User: The target is a GFA family protein from Pseudomonadota: MKIRHAACNCGRLRLSTHAEPTRISICHCLACQQRTGSAFGIQARFAEADVQVEGQSTEYLRIAESGDAVRYGFCPICGSTLFYRLLGVPGTISVPVGGFADPDFPAPTVSIYEEHRHRWLVLPDGIQHEY

The starting nanobody, numbered sequentially along its chain, is: EVQLVESGGGLVQPGGSLRLSCAASDYDSDLYDNGWYRQAPGKGREFVAAINLDDRTGYADSVKGRFTISRDNSKNTVYLQMNSLRAEDTAVYYCAAYKRGTSSDDYWGQGTQVTVSS

Backbone model:
């Protein structure tokens, strides 16, 4: 059974899981762009019970114009967002894939909020597209 | 330490309304975001509504347009106005407080029962 480890840039905030993610998505929404400072976010969703988080995080409750509520958890020292929870999808935790620091991490299967996708960005063949 | 006490639950007919209150003590309203969750028998706890320090509000899809979260910081009280109640809204409702800037302590009330039946 493979154990996956994710950590913030400085290593103080970390998590581990034995489970495979239930969903891996590329999100083009502007909030994910702002959160990451990148053209998009990529996150893996897990059952919260399958993830052990260690260390101190700072948390921020973001409420989108749509009314969606998201709690970000990020390192108070280095600022890396290591996880977040969608309050409308209880019992789950989402992990930005970059926290695993593993180029062999499984590929995303869905791309969401593509109305905000940067025009130069080309996505993998076969990915499910949502606008 | 923050303590949260819910009130306002009860028995109501379908289509009716209730207003839940969550009184907070030992509480600096400038440090907390707030939420409501519910739990029906035999089911997991479900997100209902949240309000952040900027007074933006968010709702579960099942309650959008029917429920309204609000707060009165002068009274350290969070409200959930529930309109057009349905049988599936029957649950114990919990209020929550989330300290902004730390993950170590989320606070929960004891819950108040809401029963929607004819």

Model: Every structure and binding outcome here is computed, with nothing measured.

User: What do the binder mutations G58F and Y98H together do to affinity?

Model: They reduce predicted affinity, so the starting design remains the baseline. Binder G58 only grazes target I63 and G67, while binder Y98 rests against target R71. The variant has no reliable pose, and neither mutation can be singled out.

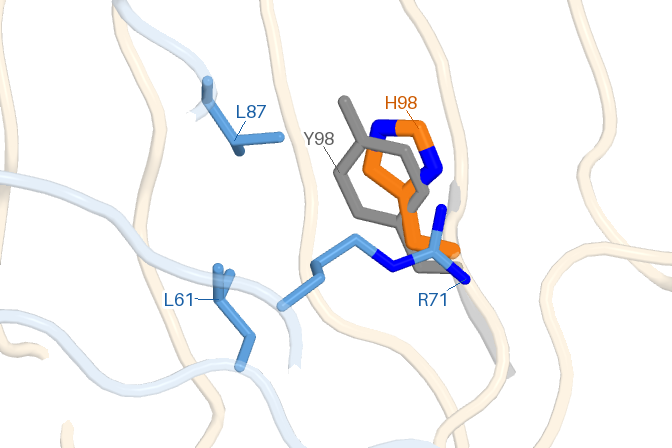
Y98H with the variant overlaid on the baseline pose, showing the old side chain in gray, the new one in orange and target L61, R71 and L87 in blue. Here and below, any dashes link polar atoms that lie close in one sampled model; the discussion ignores those that don't recur across predictions.

User: Does the K99R variant retain less affinity than the baseline?

Model: No, it is predicted to retain about the same. In the binder's CDR3, K99 has no consistent target contact, and arginine merely brushes target R71. The baseline is unchanged.

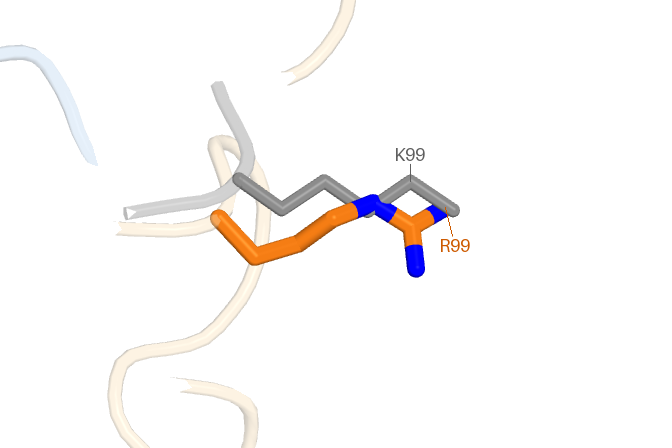
K99R, with no target residue near enough to draw.

User: How would T57G together with K99R change the interaction?

Model: The pair is predicted to strengthen it, and both enter the baseline. Binder position 57, in CDR2, skims target I63 and G67 before and after, and R99 again brushes target R71. The gains appear in the binder's framework: F47 meets target A69, and K64 forms a salt bridge with target D68, although binder D61 also approaches that like charge.

Since K99R alone changes little, T57G seems to matter, by itself or in combination. Glycine may let CDR2 adopt a shape that brings the framework closer.

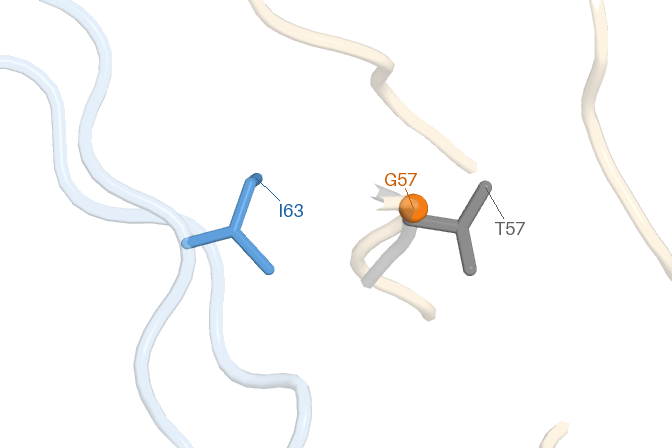
T57G beside target I63.

User: Can I order D33I without worrying about losing binding?

Model: No, predicted binding drops sharply. Binder D33, in CDR1, lies against target L61. Isoleucine might seem a natural partner for leucine, but the variant cannot be placed with confidence, so contacts do not explain the loss.

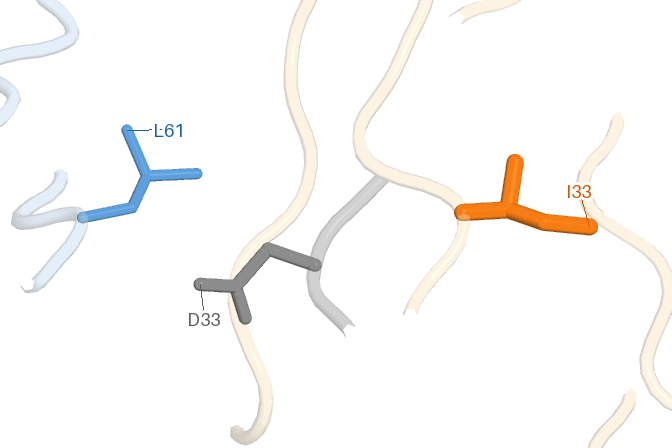
D33I overlaid on the baseline pose, beside target L61.

User: What do D33E and S103V do to affinity?

Model: They lower it in the prediction. In the baseline, binder D33 touches target L61, and binder S103 hydrogen-bonds to target E59. Glutamate keeps the charge but adds length, while valine removes a hydroxyl. Either could hurt, and there is no dependable pose to distinguish them.

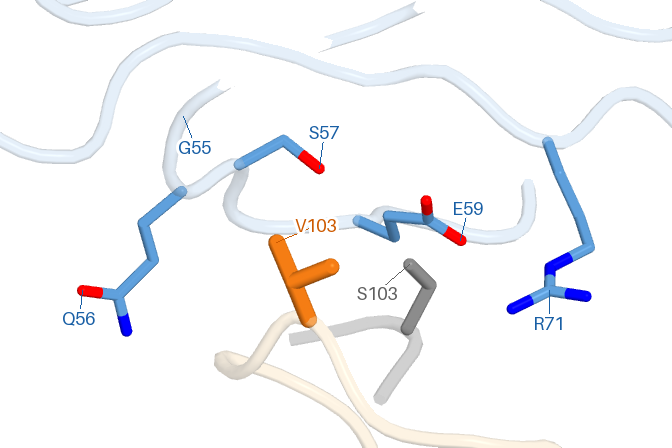
S103V with target G55, Q56, S57, E59 and R71.

User: Does N52I retain less affinity than the baseline?

Model: Yes, it is expected to retain less. Both side chains at this CDR2 position sit against target L61 and I63, but binder R56 loses its packing with target I63. The branched isoleucine may disturb the loop's fit despite suiting the hydrophobic surface.

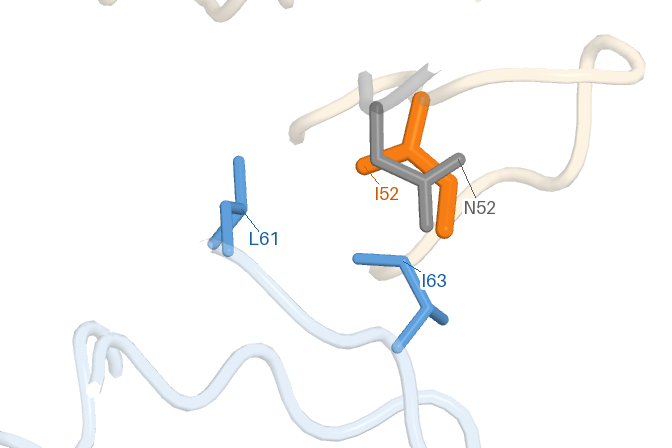
N52I beside target L61 and I63.

User: How would D33N change the interaction?

Model: It would greatly weaken the modelled interaction. Binder D33 contacts target L61, whereas the variant finds no convincing pose. Asparagine has nearly the same shape without the charge. Alongside D33I, this suggests the carboxylate matters, though packing against leucine does not reveal why.

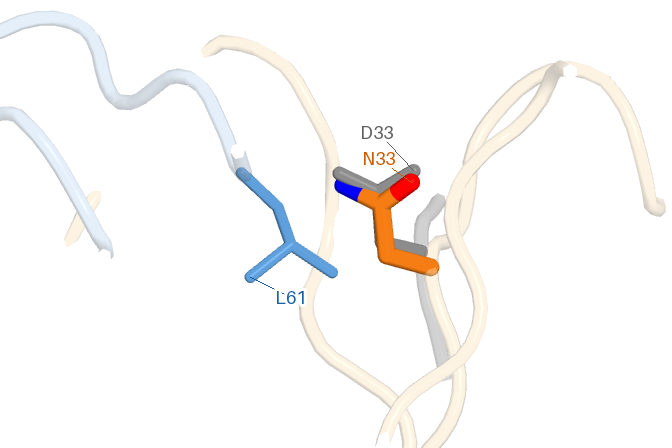
D33N beside target L61.

User: Can I order Y98L without risking binding?

Model: Yes, binding is predicted to improve, and Y98L joins the baseline. Binder Y98 contacts target L61, R71 and L87, while leucine keeps only R71. Binder F47 also loses target G88, but the backbone of binder R99 gains a hydrogen bond to target R71. A smaller nonpolar side chain may let CDR3 settle more favorably.

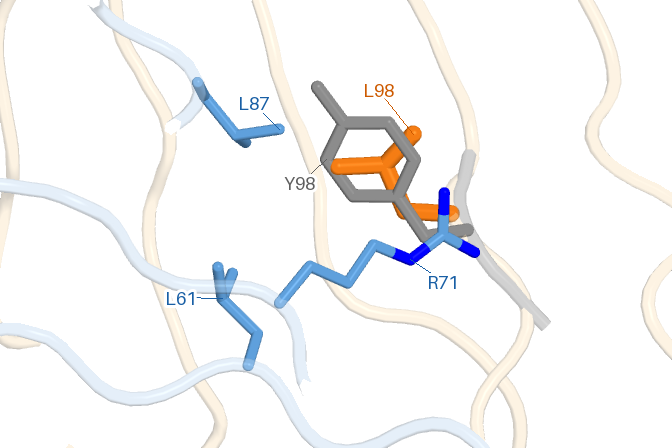
Y98L with target L61, R71 and L87.

User: What does T102S do to affinity?

Model: It raises predicted affinity and is carried into the baseline. In CDR3, T102 only skims target Q56, S57 and T58, whereas serine nestles against Q56 and S57. Binder R99 now hydrogen-bonds to the backbone and side chain of target S57 and lies against target E59, although binder G101 loses its backbone hydrogen bond with E59. Dropping the methyl group while keeping the hydroxyl probably allows a closer fit.

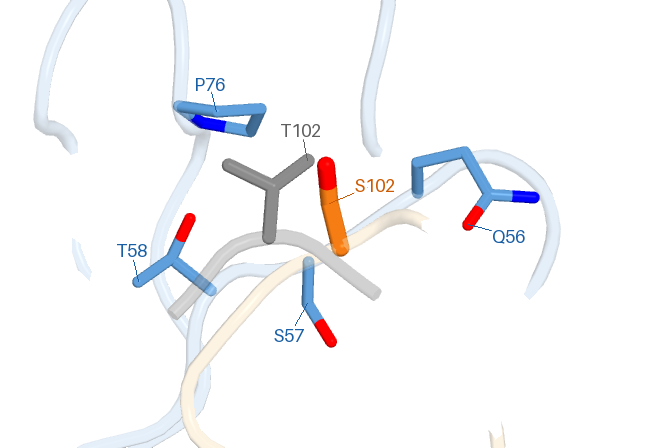
T102S with target Q56, S57, T58 and P76.

User: Does R100H retain less affinity than this baseline?

Model: Yes, far less by prediction. Either residue at binder position 100 makes a backbone-to-backbone hydrogen bond with target E59. With histidine, however, neighboring R99 loses its hydrogen bonds to target S57 and its packing against E59. R100 may therefore help indirectly, by supporting the shape of CDR3.

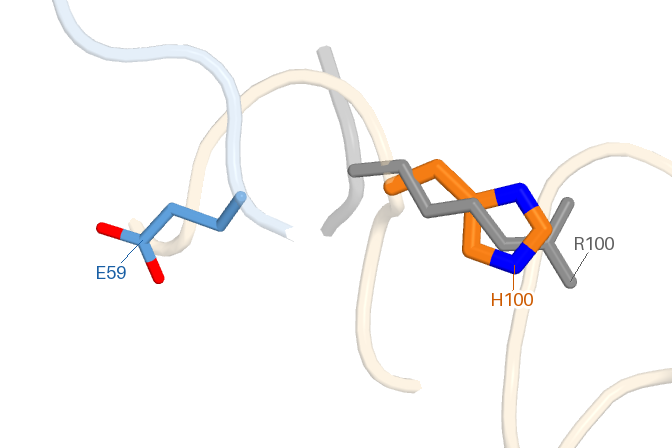
R100H beside target E59.

User: How would G58L combined with R100H change the interaction?

Model: It would weaken the predicted interaction severely. Binder G58 lightly touches target I63 and G67, and R100 pairs with the backbone of target E59, but the variant has no trustworthy pose. R100H is already very costly alone, so the effect of G58L is unclear.

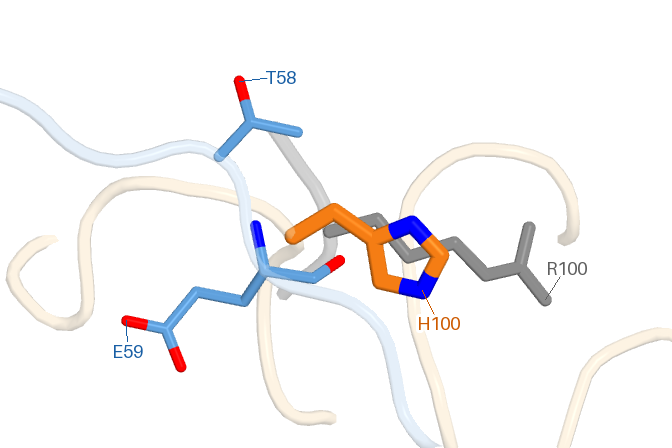
R100H with the variant overlaid on the baseline pose, beside target T58 and E59.

User: Can I order G57N and expect to keep binding?

Model: No, computed binding falls steeply. Binder G57 grazes target I63, and asparagine adds only a light touch on target G67. Binder G101 regains its backbone bond with target E59, but binder K64 loses its packing against target G67, and R99 loses its hydrogen bonds to target S57. A side chain here may shift how the whole nanobody sits.

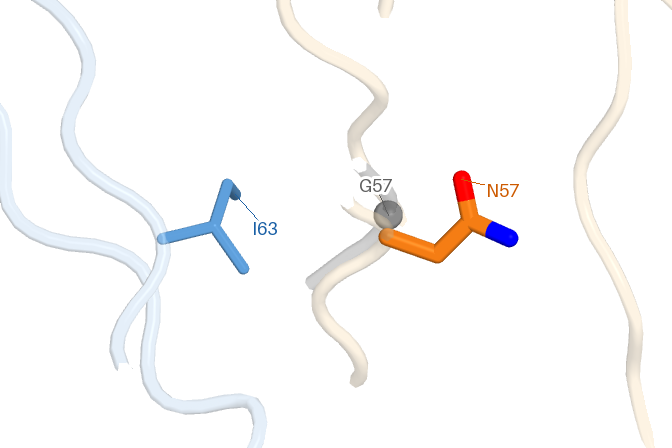
G57N beside target I63.

User: What does A50P do to affinity?

Model: It greatly reduces predicted affinity. Binder A50, at the start of CDR2, rests on target L61, and no reliable pose emerges with proline. Proline restricts the backbone and removes its amide hydrogen, which could distort the strand leading into the loop.

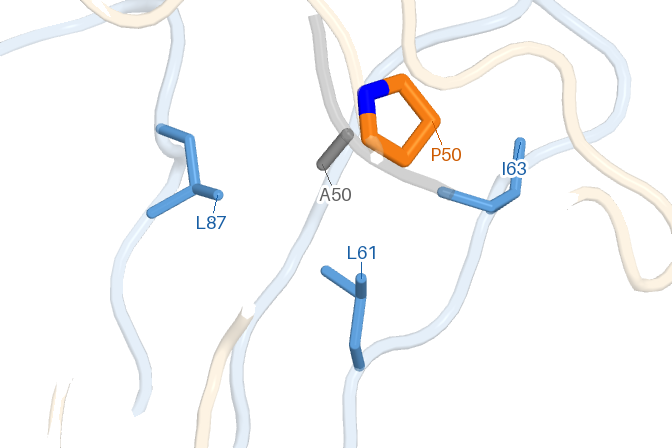
A50P overlaid on the baseline pose, with target L61, I63 and L87.

User: Does the variant with Y59R and S102A retain less affinity than the baseline?

Model: Yes, it is predicted to retain much less. Binder position 59 keeps its backbone hydrogen bond with target G67, and arginine adds packing there. Binder K64, however, loses its hydrogen bond to the backbone of target S66, its contact with G67 and its salt bridge with D68. Meanwhile, binder A102 only brushes target Q56 and S57, where serine fits closely.

Arginine may displace the similarly charged K64, and the missing hydroxyl may loosen CDR3, but neither mutation is tested alone.

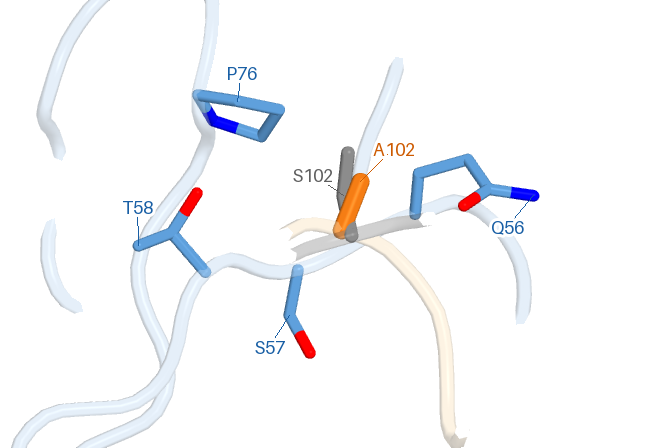
S102A with target Q56, S57, T58 and P76.

User: How would G57V change the interaction?

Model: It would markedly weaken modelled binding. Valine keeps glycine's faint contact with target I63 and also grazes G67. As with asparagine, binder K64 loses its packing against target G67, and binder R99 loses its hydrogen bonds to target S57. Threonine, asparagine and valine all fare worse than glycine, suggesting that backbone freedom or small size matters more than polarity.

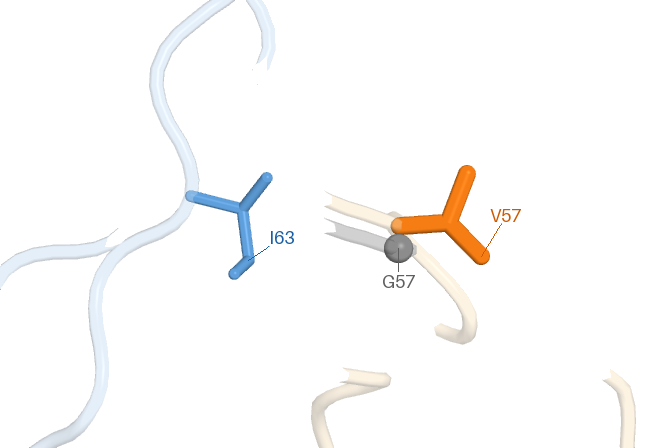
G57V beside target I63.

User: Which design comes out best overall?

Model: The baseline carrying T57G, Y98L, K99R and T102S: EVQLVESGGGLVQPGGSLRLSCAASDYDSDLYDNGWYRQAPGKGREFVAAINLDDRGGYADSVKGRFTISRDNSKNTVYLQMNSLRAEDTAVYYCAALRRGSSSDDYWGQGTQVTVSS

It is predicted to bind far better than the starting design, with moderate confidence in its modelled interface.

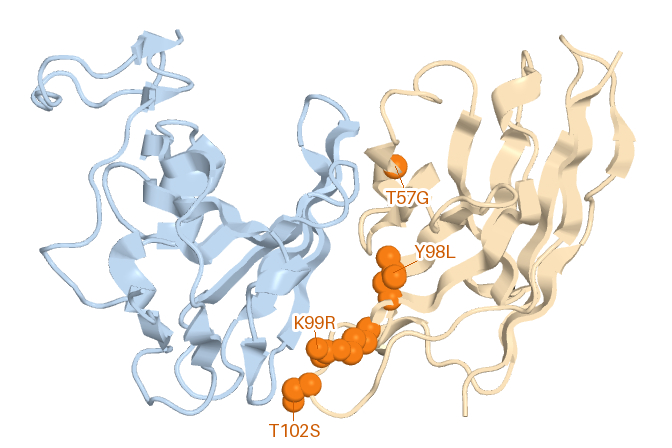
The final complex, with the target in pale blue, the binder in pale orange and the side chains that differ from the start as orange spheres.

User: What does this target want from a binder?

Model: The predictions favor a CDR3 that fits closely along target Q56 to E59. On the binder, that means a small serine at 102, an arginine at 99 to hydrogen-bond with target S57 and form a salt bridge with E59, and R100, whose backbone pairs with E59. Target R71 is best met by a nonpolar leucine at binder position 98 and a salt bridge from binder D106.

Around target L61 and I63, they favor keeping the binder's compact D33, A50 and N52, along with R56 and glycine at 57. Nearby, the backbone of binder Y59 pairs with target G67, the positive K64 reaches target D68, and the aromatic F47 covers target A69 and L87.

They disfavor isoleucine or asparagine at binder position 33, proline at 50, isoleucine at 52, histidine at 100 and every side chain tried at 57. Bulky residues at 58, along with D33E, Y59R, Y98H, S102A and S103V, are suspect, but appear only in paired mutations. Extra hydrophobic bulk facing target L61 and I63 brings no predicted benefit, and a mutation that keeps its own contacts can still cost those of binder R56, K64 or R99.